# Antibody Fv design against a GIY-YIG nuclease family protein

The target is a GIY-YIG nuclease family protein from the Bacteroidota/Chlorobiota group.

Target sequence: MNFVYVLKSQQDGKRYIGLTNNLEKRLRQHNSGKVKSTKNRRPFSLVYYEEFEDRSEAAQREKFFKTGKGREFLNNKLMVL

Starting Fv, with heavy (HC) and light (LC) chains each numbered sequentially: VH: EVQLLESGGDLIQPGGSLRLSCAASGVTVSKSQMSWVRQAPGKGLEWVSIIPILGETHYADSVKGRFTISRDNSKNTLYLQMHSLRAEDTAVYYCARFTSNSGFIVWGKGTTVTVSS VL: DIVMTQSPSFLSASVGDRVTITCRASQGILEFLAWYQQKPGKAPKLLIQAISTLRSGVPSRFSGSGSGTEFTLTISSLQPEDFATYYCQQNFSNSLTFGQGTKVEIK

The two are predicted to dock like this:
């Protein structure tokens, strides 16, 4: 199972979007400082994720979330919370 | 291959308690979003509860405060603890694997709960 | 909770007919709409996810469309194995509600 996930930095309030096969382990890696790109933005909360059986579909979705239309989608999805 | 097998359905009186189990194979319950969905005789599907990979459990309003979803990771098993059972809880109870993008992708065969005096 | 309302609740049709089932949500659900097929005595089966994406192995005569609050399931040429009950379901909220179902029977 492949996960496209969205984190929110408690430091700067901005999102991080990634892809993993182990959501729980990856969140721990981000928050323990093992990911260079996010080390200085800790701590993170998981605010959204989608599951994909096909890694290729997950990769396409990750790219979509990094576009302007993808940001609009996420804004609408997360505002309903 | 993912397989889900429910058990623990029984005939019980109103106000009684019952615990349903769902044994999983081919999937790790602690790494999956797992749910219970029920169907009363001759009626439609009704979502009951969900336990996510991370975060809070959620319940249908009709069962809130009476039902508890949980899992035992060492047994790879999902549970539904039911209290204060009512006639309207009579149904086939399905264990299902949920994914956010797709929905309920895998279903068990169901276990029958009958609440009657 | 988001209320999902299907129309019709019951449909009588012949083999070869085009069948359309409508599902309406009480509020917008974006793309988080699924369709299930259930035959008597069997567990439901996921047919369509994300409004219009067919599950692997689902025949191409099945299609889904819609946006916002209104969605349709279409069977372009009904086959004998398609006589079943169909459910829509939203997975937008943490409360994963189903429509009441549409029973498709032979005419």
């Amino acid at each position: 199972m492949n996960f496209v996930y969205v984190l929110k930095s408690q430091q700067d309030g901005k999102r991080y979007i990634g892809l993993t096969n182990n959501l729980e382990k990856r969140l721990r890696q981000h928050n323990s400082g093992k990911v260079k790109s996010t080390k200085n933005r800790r701590p993170f909360s998981l605010v959204y994720y989608e599951e994909f059986e096909d890694r290729s579909e997950a990769a396409q979705r990750e790219k979509f979330f990094k576009t302007g239309k993808g940001r609009e989608f996420l804004n609408n999805k997360l505002m309903v919370l | 291959e993912v397989q889900l097998l429910e058990s623990g359905g029984d005939l019980i009186q109103p106000g009684g308690s019952l615990r349903l189990s769902c044994a999983a194979s081919g999937v790790t319950v602690s790494k999956s979003q797992m749910s219970w969905v029920r169907q009363a005789p001759g009626k439609g599907l009704e979502w009951v509860s969900i336990i996510p990979i991370l975060g809070e459990t959620h319940y249908a309003d009709s069962v809130k405060g009476r039902f508890t979803i949980s899992r035992d990771n060492s047994k790879n098993t999902l549970y539904l603890q039911m209290h204060s059972l009512r006639a309207e809880d009579t149904a086939v109870y399905y264990c299902a694997r949920f994914t956010s993008n797709s929905g309920f992708i895998v279903w068990g065969k169901g276990t029958t709960v009958t609440v009657s005096s | 909770d988001i209320v999902m309302t299907q129309s019709p609740s019951f449909l009588s049709a012949s083999v070869g007919d085009r069948v359309t089932i409508t599902c309406r949500a009480s509020q917008g659900i974006l793309e988080f709409l699924a369709w299930y097929q259930q035959k008597p005595g069997k567990a439901p089966k996921l047919l369509i996810q994300a409004i219009s994406t067919l599950r692997s192995g689902v025949p191409s005569r099945f299609s889904g469309s819609g946006s916002g609050t209104e969605f349709t399931l279409t069977i372009s040429s009904l086959q004998p194995e398609d006589f079943a009950t169909y459910y829509c379901q939203q997975n937008f909220s943490n409360s994963l509600t189903f429509g009441q179902g549409t029973k498709v029977e032979i005419k």

All structures and binding effects are computed predictions that have not been tested experimentally.

Design 1. Replacing P with E at HC position 52 is predicted to improve binding greatly. Both residues only graze target Y49 from CDR-H2, so their own contacts do not explain the gain. The effect may be indirect, since HC N101 gains a hydrogen bond to the backbone of target E51. This becomes the best design so far.

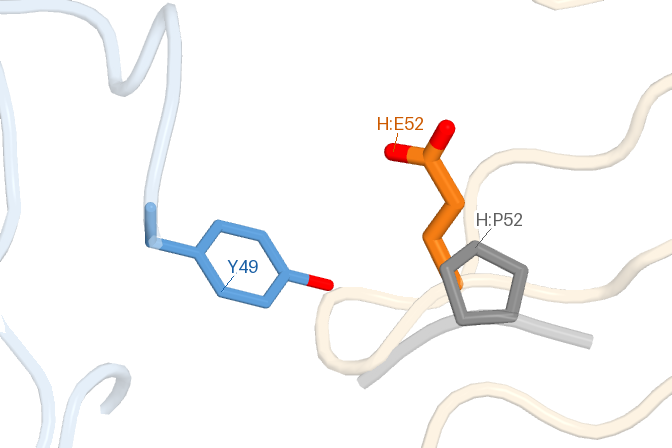
P to E at HC position 52 beside target Y49, with the old side chain gray, the new one orange and the target blue. Here and below, any dashes link polar atoms that lie close in one sampled model; a bond that most other predictions lack is treated as absent in the text.

Design 2. With N to P at HC position 101, in CDR-H3, predicted binding is essentially unchanged. Proline still rests against target E50 but loses the hydrogen bond to the E51 backbone. HC S100 now bonds to that backbone, which may compensate, while LC L30 loses contact with target F73. The replacement is not kept.

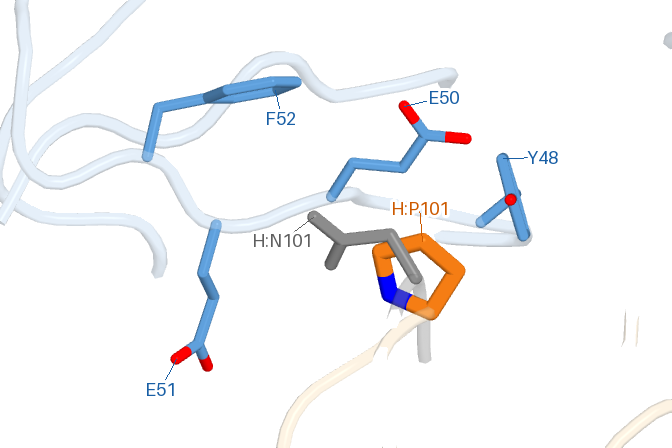
N to P at HC position 101, with target Y48, E50, E51 and F52.

Design 3. L to Q at HC position 54, in CDR-H2, is predicted to be very harmful. Leucine lies against target E24 and L46, where a helix meets a strand. With glutamine, the complex cannot be placed reliably. A polar amide probably suits this partly hydrophobic patch poorly, and L54 stays.

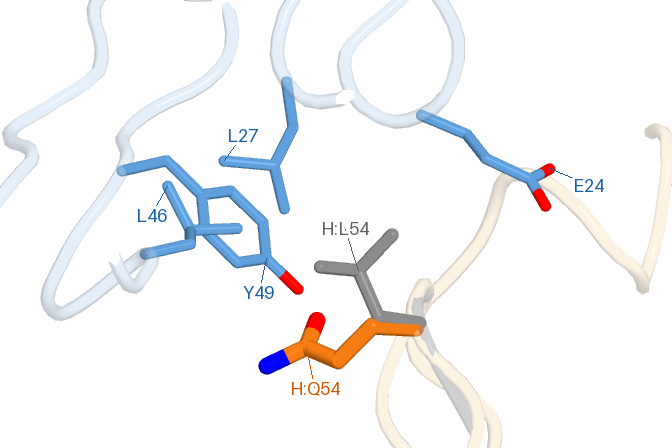
L to Q at HC position 54, overlaid on the earlier pose, with target E24, L27, L46 and Y49.

Design 4. After S to N at HC position 100, in CDR-H3, predicted affinity rises sharply. Serine only brushes target Y48 and Y49, whereas asparagine packs against Y48 and hydrogen-bonds to the Y49 backbone. The longer polar side chain appears to reach this strand better. This is now the best design so far.

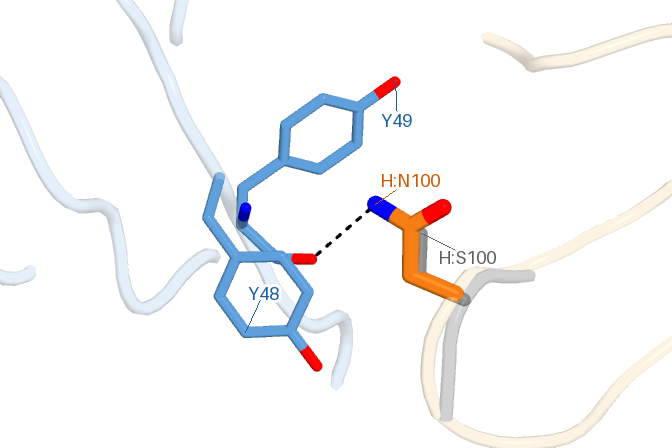
S to N at HC position 100, with target Y48 and Y49.

Design 5. Combining N to W at HC position 100, N to R at HC position 101 and S to G at LC position 93 gives much lower predicted affinity. HC W100 contacts target Y48, K77 and L81, and HC R101 contacts E50 and F52, but the asparagines' hydrogen bonds to the Y49 and E51 backbone disappear. LC G93 makes only glancing contact. The added packing may not repay the lost bonds, though no single replacement can be blamed. None is kept.

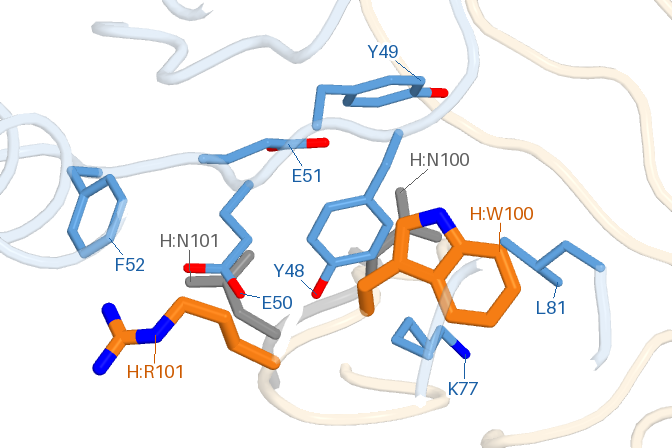
N to W at HC position 100 and N to R at 101, with target Y48 to F52, K77 and L81.

Design 6. Q to M at HC position 33, L to G at HC position 54 and F to Y at LC position 92 are together predicted to impair binding severely. HC M33 keeps the packing against target Y49 but loses the hydrogen bond, and HC G54 gives up target E24 and L46. LC Y92 adds contact with target V80 and a bond to the N76 backbone. The HC losses plausibly outweigh these gains, and all three are discarded.

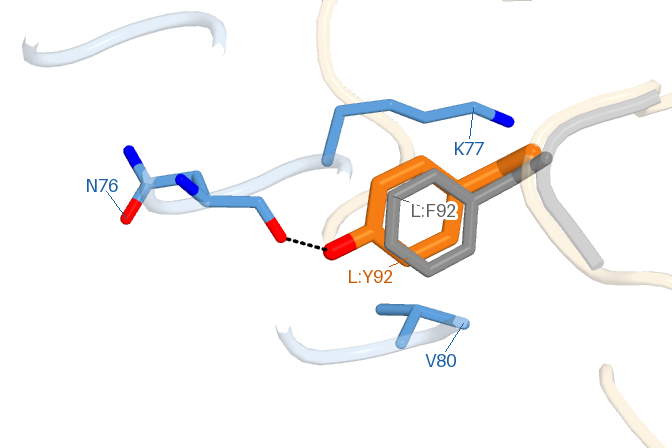
F to Y at LC position 92, with target N76, K77 and V80.

Design 7. Predicted affinity falls steeply with L to F at HC position 54, R to L at HC position 97 and F to R at LC position 92. The Fv adopts a different pose, in which none of the new residues contacts the target consistently. Gone are the HC L54 packing, the HC R97 salt bridge to target E51 and the LC F92 contacts with target K77. Their separate effects are unclear, and Design 4 remains the best design so far.

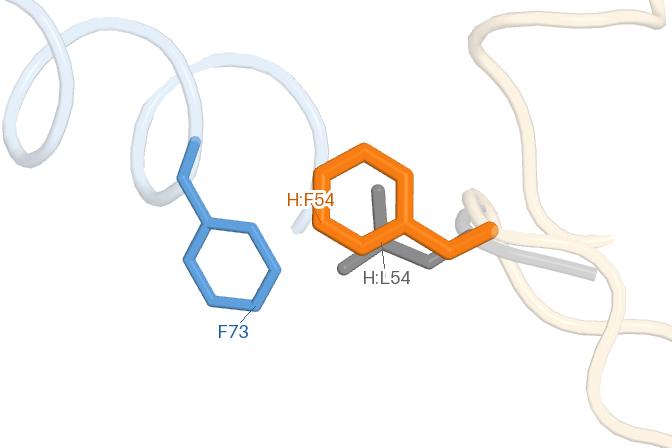
L to F at HC position 54, with the old binder overlaid on the new pose and target F73 drawn.

Design 8. K to G at HC position 31, in CDR-H1, is predicted to be harmless, with no clear benefit. Lysine merely skims target F3 and N22, and glycine skims F3, so this side chain seems to contribute little. K31 is retained.

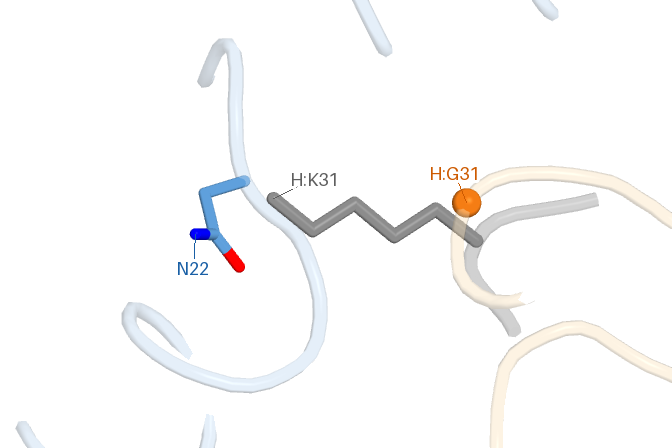
K to G at HC position 31, near target N22.

Design 9. Three LC replacements, L to N at position 30, F to W at position 92 and N to R at position 94, yield higher predicted affinity. In CDR-L3, W92 keeps the backbone hydrogen bond to target K77 and spreads across F73, N76, K77 and V80 on the C-terminal helix. LC R94 contacts target L81 and bonds to the V80 and L81 backbone, where asparagine had no stable contact. LC N30 keeps target F73 but gives up N76 and K77. Broader coverage by CDR-L3 may explain the gain, though this design cannot divide the credit. All three enter the best design so far.

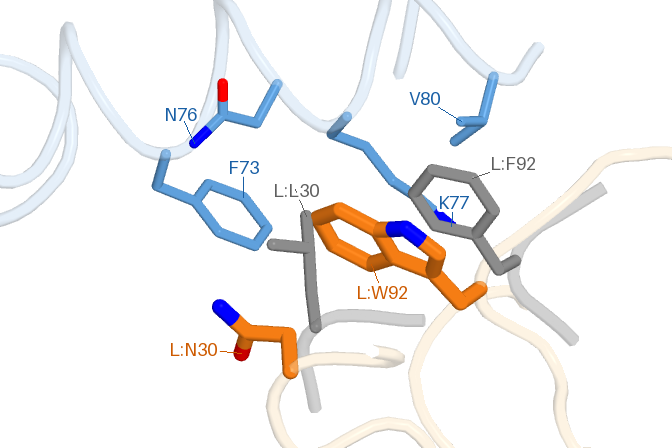
F to W at LC position 92 and L to N at 30, with target F73, N76, K77 and V80.

Design 10. With L to F at HC position 54, N to D at HC position 101 and F to V at LC position 32, predicted binding is greatly reduced. HC F54 adds contact with target L27, and HC D101 keeps the asparagine's contacts, although it brings negative charge beside target E50 and E51. LC V32 largely loses the phenylalanine's packing against target F73 and K77. Hydrogen bonds from HC E52 and I53 to target Y49 also vanish, perhaps because the larger F54 shifts CDR-H2. The set is dropped.

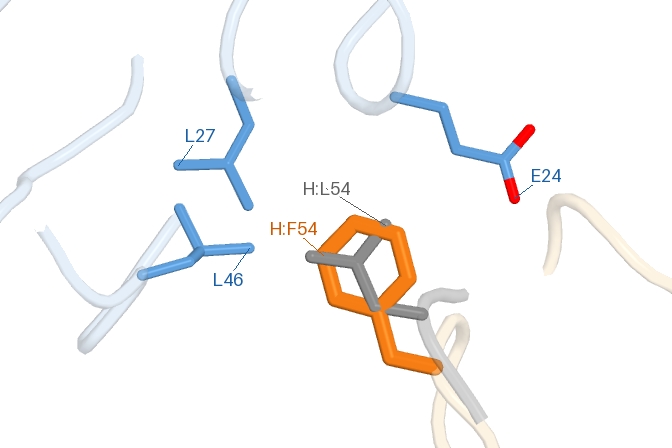
L to F at HC position 54, with target E24, L27 and L46.

Design 11. L to D at HC position 54, N to D at LC position 30 and F to Q at LC position 32 are jointly predicted to be harmful. HC D54 keeps target L46 but loses E24, possibly through charge repulsion. LC D30 still touches target F73, while LC Q32 trades aromatic packing for hydrogen bonds to target Y48 and K77. These bonds apparently do not offset the losses, and Design 9 stands.

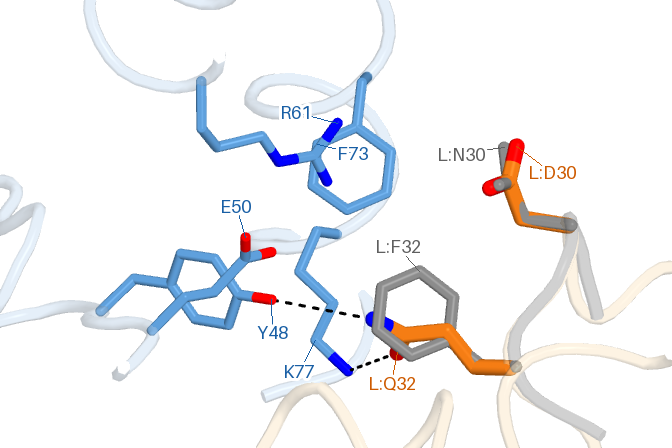
F to Q at LC position 32 and N to D at 30, with target Y48, E50, R61, F73 and K77.

Design 12. Predicted affinity is far lower after W to Q at LC position 92. Glutamine keeps the backbone bond to target K77 and adds a bond to the N76 backbone, but the ring's packing along the helix is lost. So are the bonds from LC R94 to target V80 and from HC E52 to target Y49. Hydrogen bonding seems a poor substitute for a broad ring here, so W92 stays.

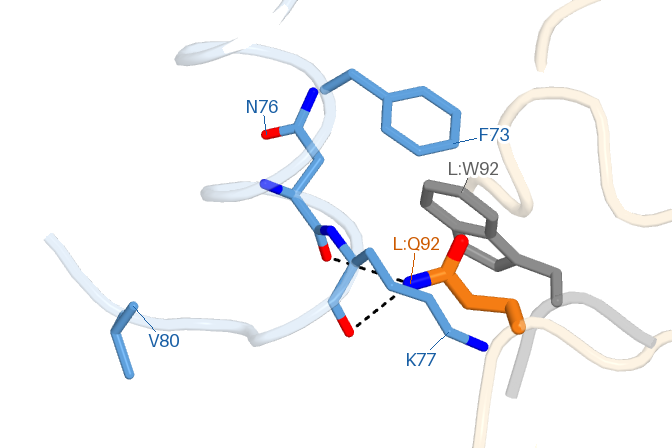
W to Q at LC position 92, with target F73, N76, K77 and V80.

Design 13. Three HC replacements, L to Y at position 54, T to Y at position 99 and N to D at position 100, are predicted to impair binding strongly. HC Y54 exchanges target E24 for L27, and HC Y99 contacts target Y49 as well as E51. HC D100 forms a salt bridge with target K77 but loses the bond to the Y49 backbone, and HC I53 loses its Y49 bond too. Weaker anchoring to this strand is a possible cause. None is carried forward.

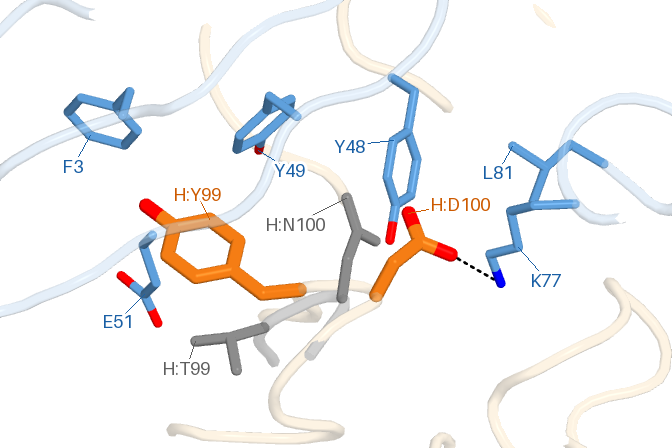
N to D at HC position 100 and T to Y at 99, with target F3, Y48, Y49, E51, K77 and L81.

Design 14. When W to F at LC position 92 restores the starting residue, predicted affinity falls sharply. Phenylalanine covers target N76, K77 and V80 but misses F73, and the same LC R94 and HC E52 bonds disappear as in Design 12. This suggests that tryptophan's larger ring matters to Design 9, and it is retained.

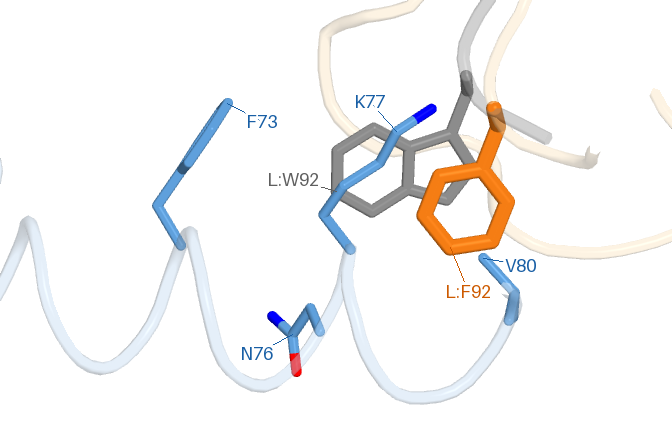
W to F at LC position 92, with target F73, N76, K77 and V80.

Design 15. N to V at HC position 101 leaves predicted binding about the same. Valine keeps contact with target E50 and loses the bond to the E51 backbone. As with proline, that bond appears dispensable, and the replacement is not adopted.

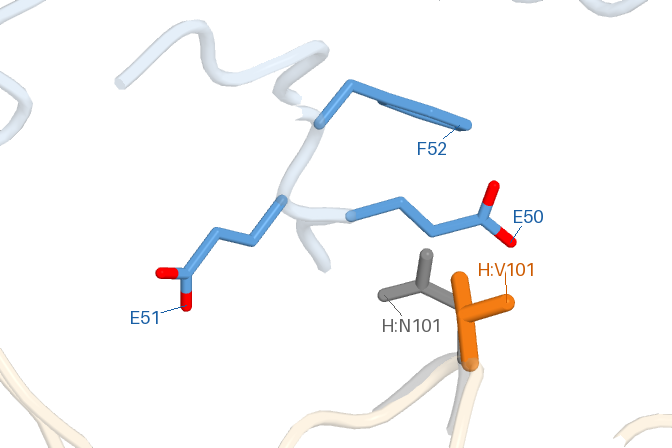
N to V at HC position 101, with target E50, E51 and F52.

Design 9 is the best overall, with a confidently modeled interface and much higher predicted affinity than the start. It carries the new residues HC E52 and N100 and LC N30, W92 and R94.

Final sequence: VH: EVQLLESGGDLIQPGGSLRLSCAASGVTVSKSQMSWVRQAPGKGLEWVSIIEILGETHYADSVKGRFTISRDNSKNTLYLQMHSLRAEDTAVYYCARFTNNSGFIVWGKGTTVTVSS VL: DIVMTQSPSFLSASVGDRVTITCRASQGINEFLAWYQQKPGKAPKLLIQAISTLRSGVPSRFSGSGSGTEFTLTISSLQPEDFATYYCQQNWSRSLTFGQGTKVEIK

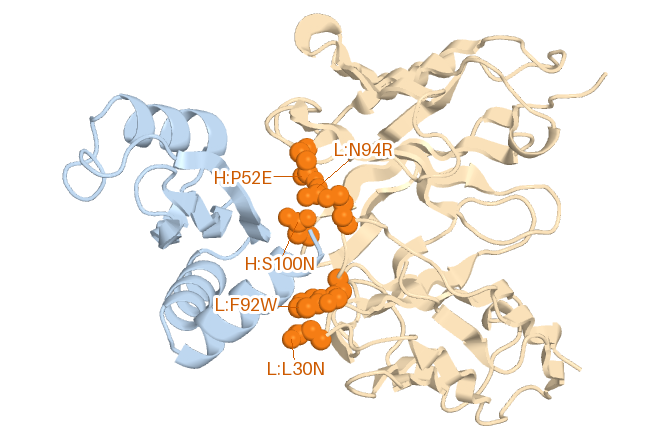
The final complex, with the target pale blue, the binder pale orange and the changed side chains as orange spheres.

The predictions favor a binder that holds both the target's Y48 to E51 strand and its C-terminal helix. On the strand, they favor HC N100, whose amide suits the Y49 backbone, and HC E52, which hydrogen-bonds to Y49 in the final model. HC Q33 and I53 also rest against target Y49, and HC R97 pairs with target E51. Beside the strand, the target's E24 and L46 patch appears to suit leucine at HC position 54, since every design replacing it fares worse, although only glutamine is tested alone.

On the helix, the predictions favor tryptophan at LC position 92, spanning target F73 to V80. LC F32 and R94 flank it, though their individual contributions are not isolated. HC position 31 tolerates glycine, and HC position 101 tolerates proline or valine. The changes to avoid are a smaller or polar side chain at LC position 92, a polar one at HC position 54, and combinations that gain bulk or charge at the cost of hydrogen bonds to target Y49.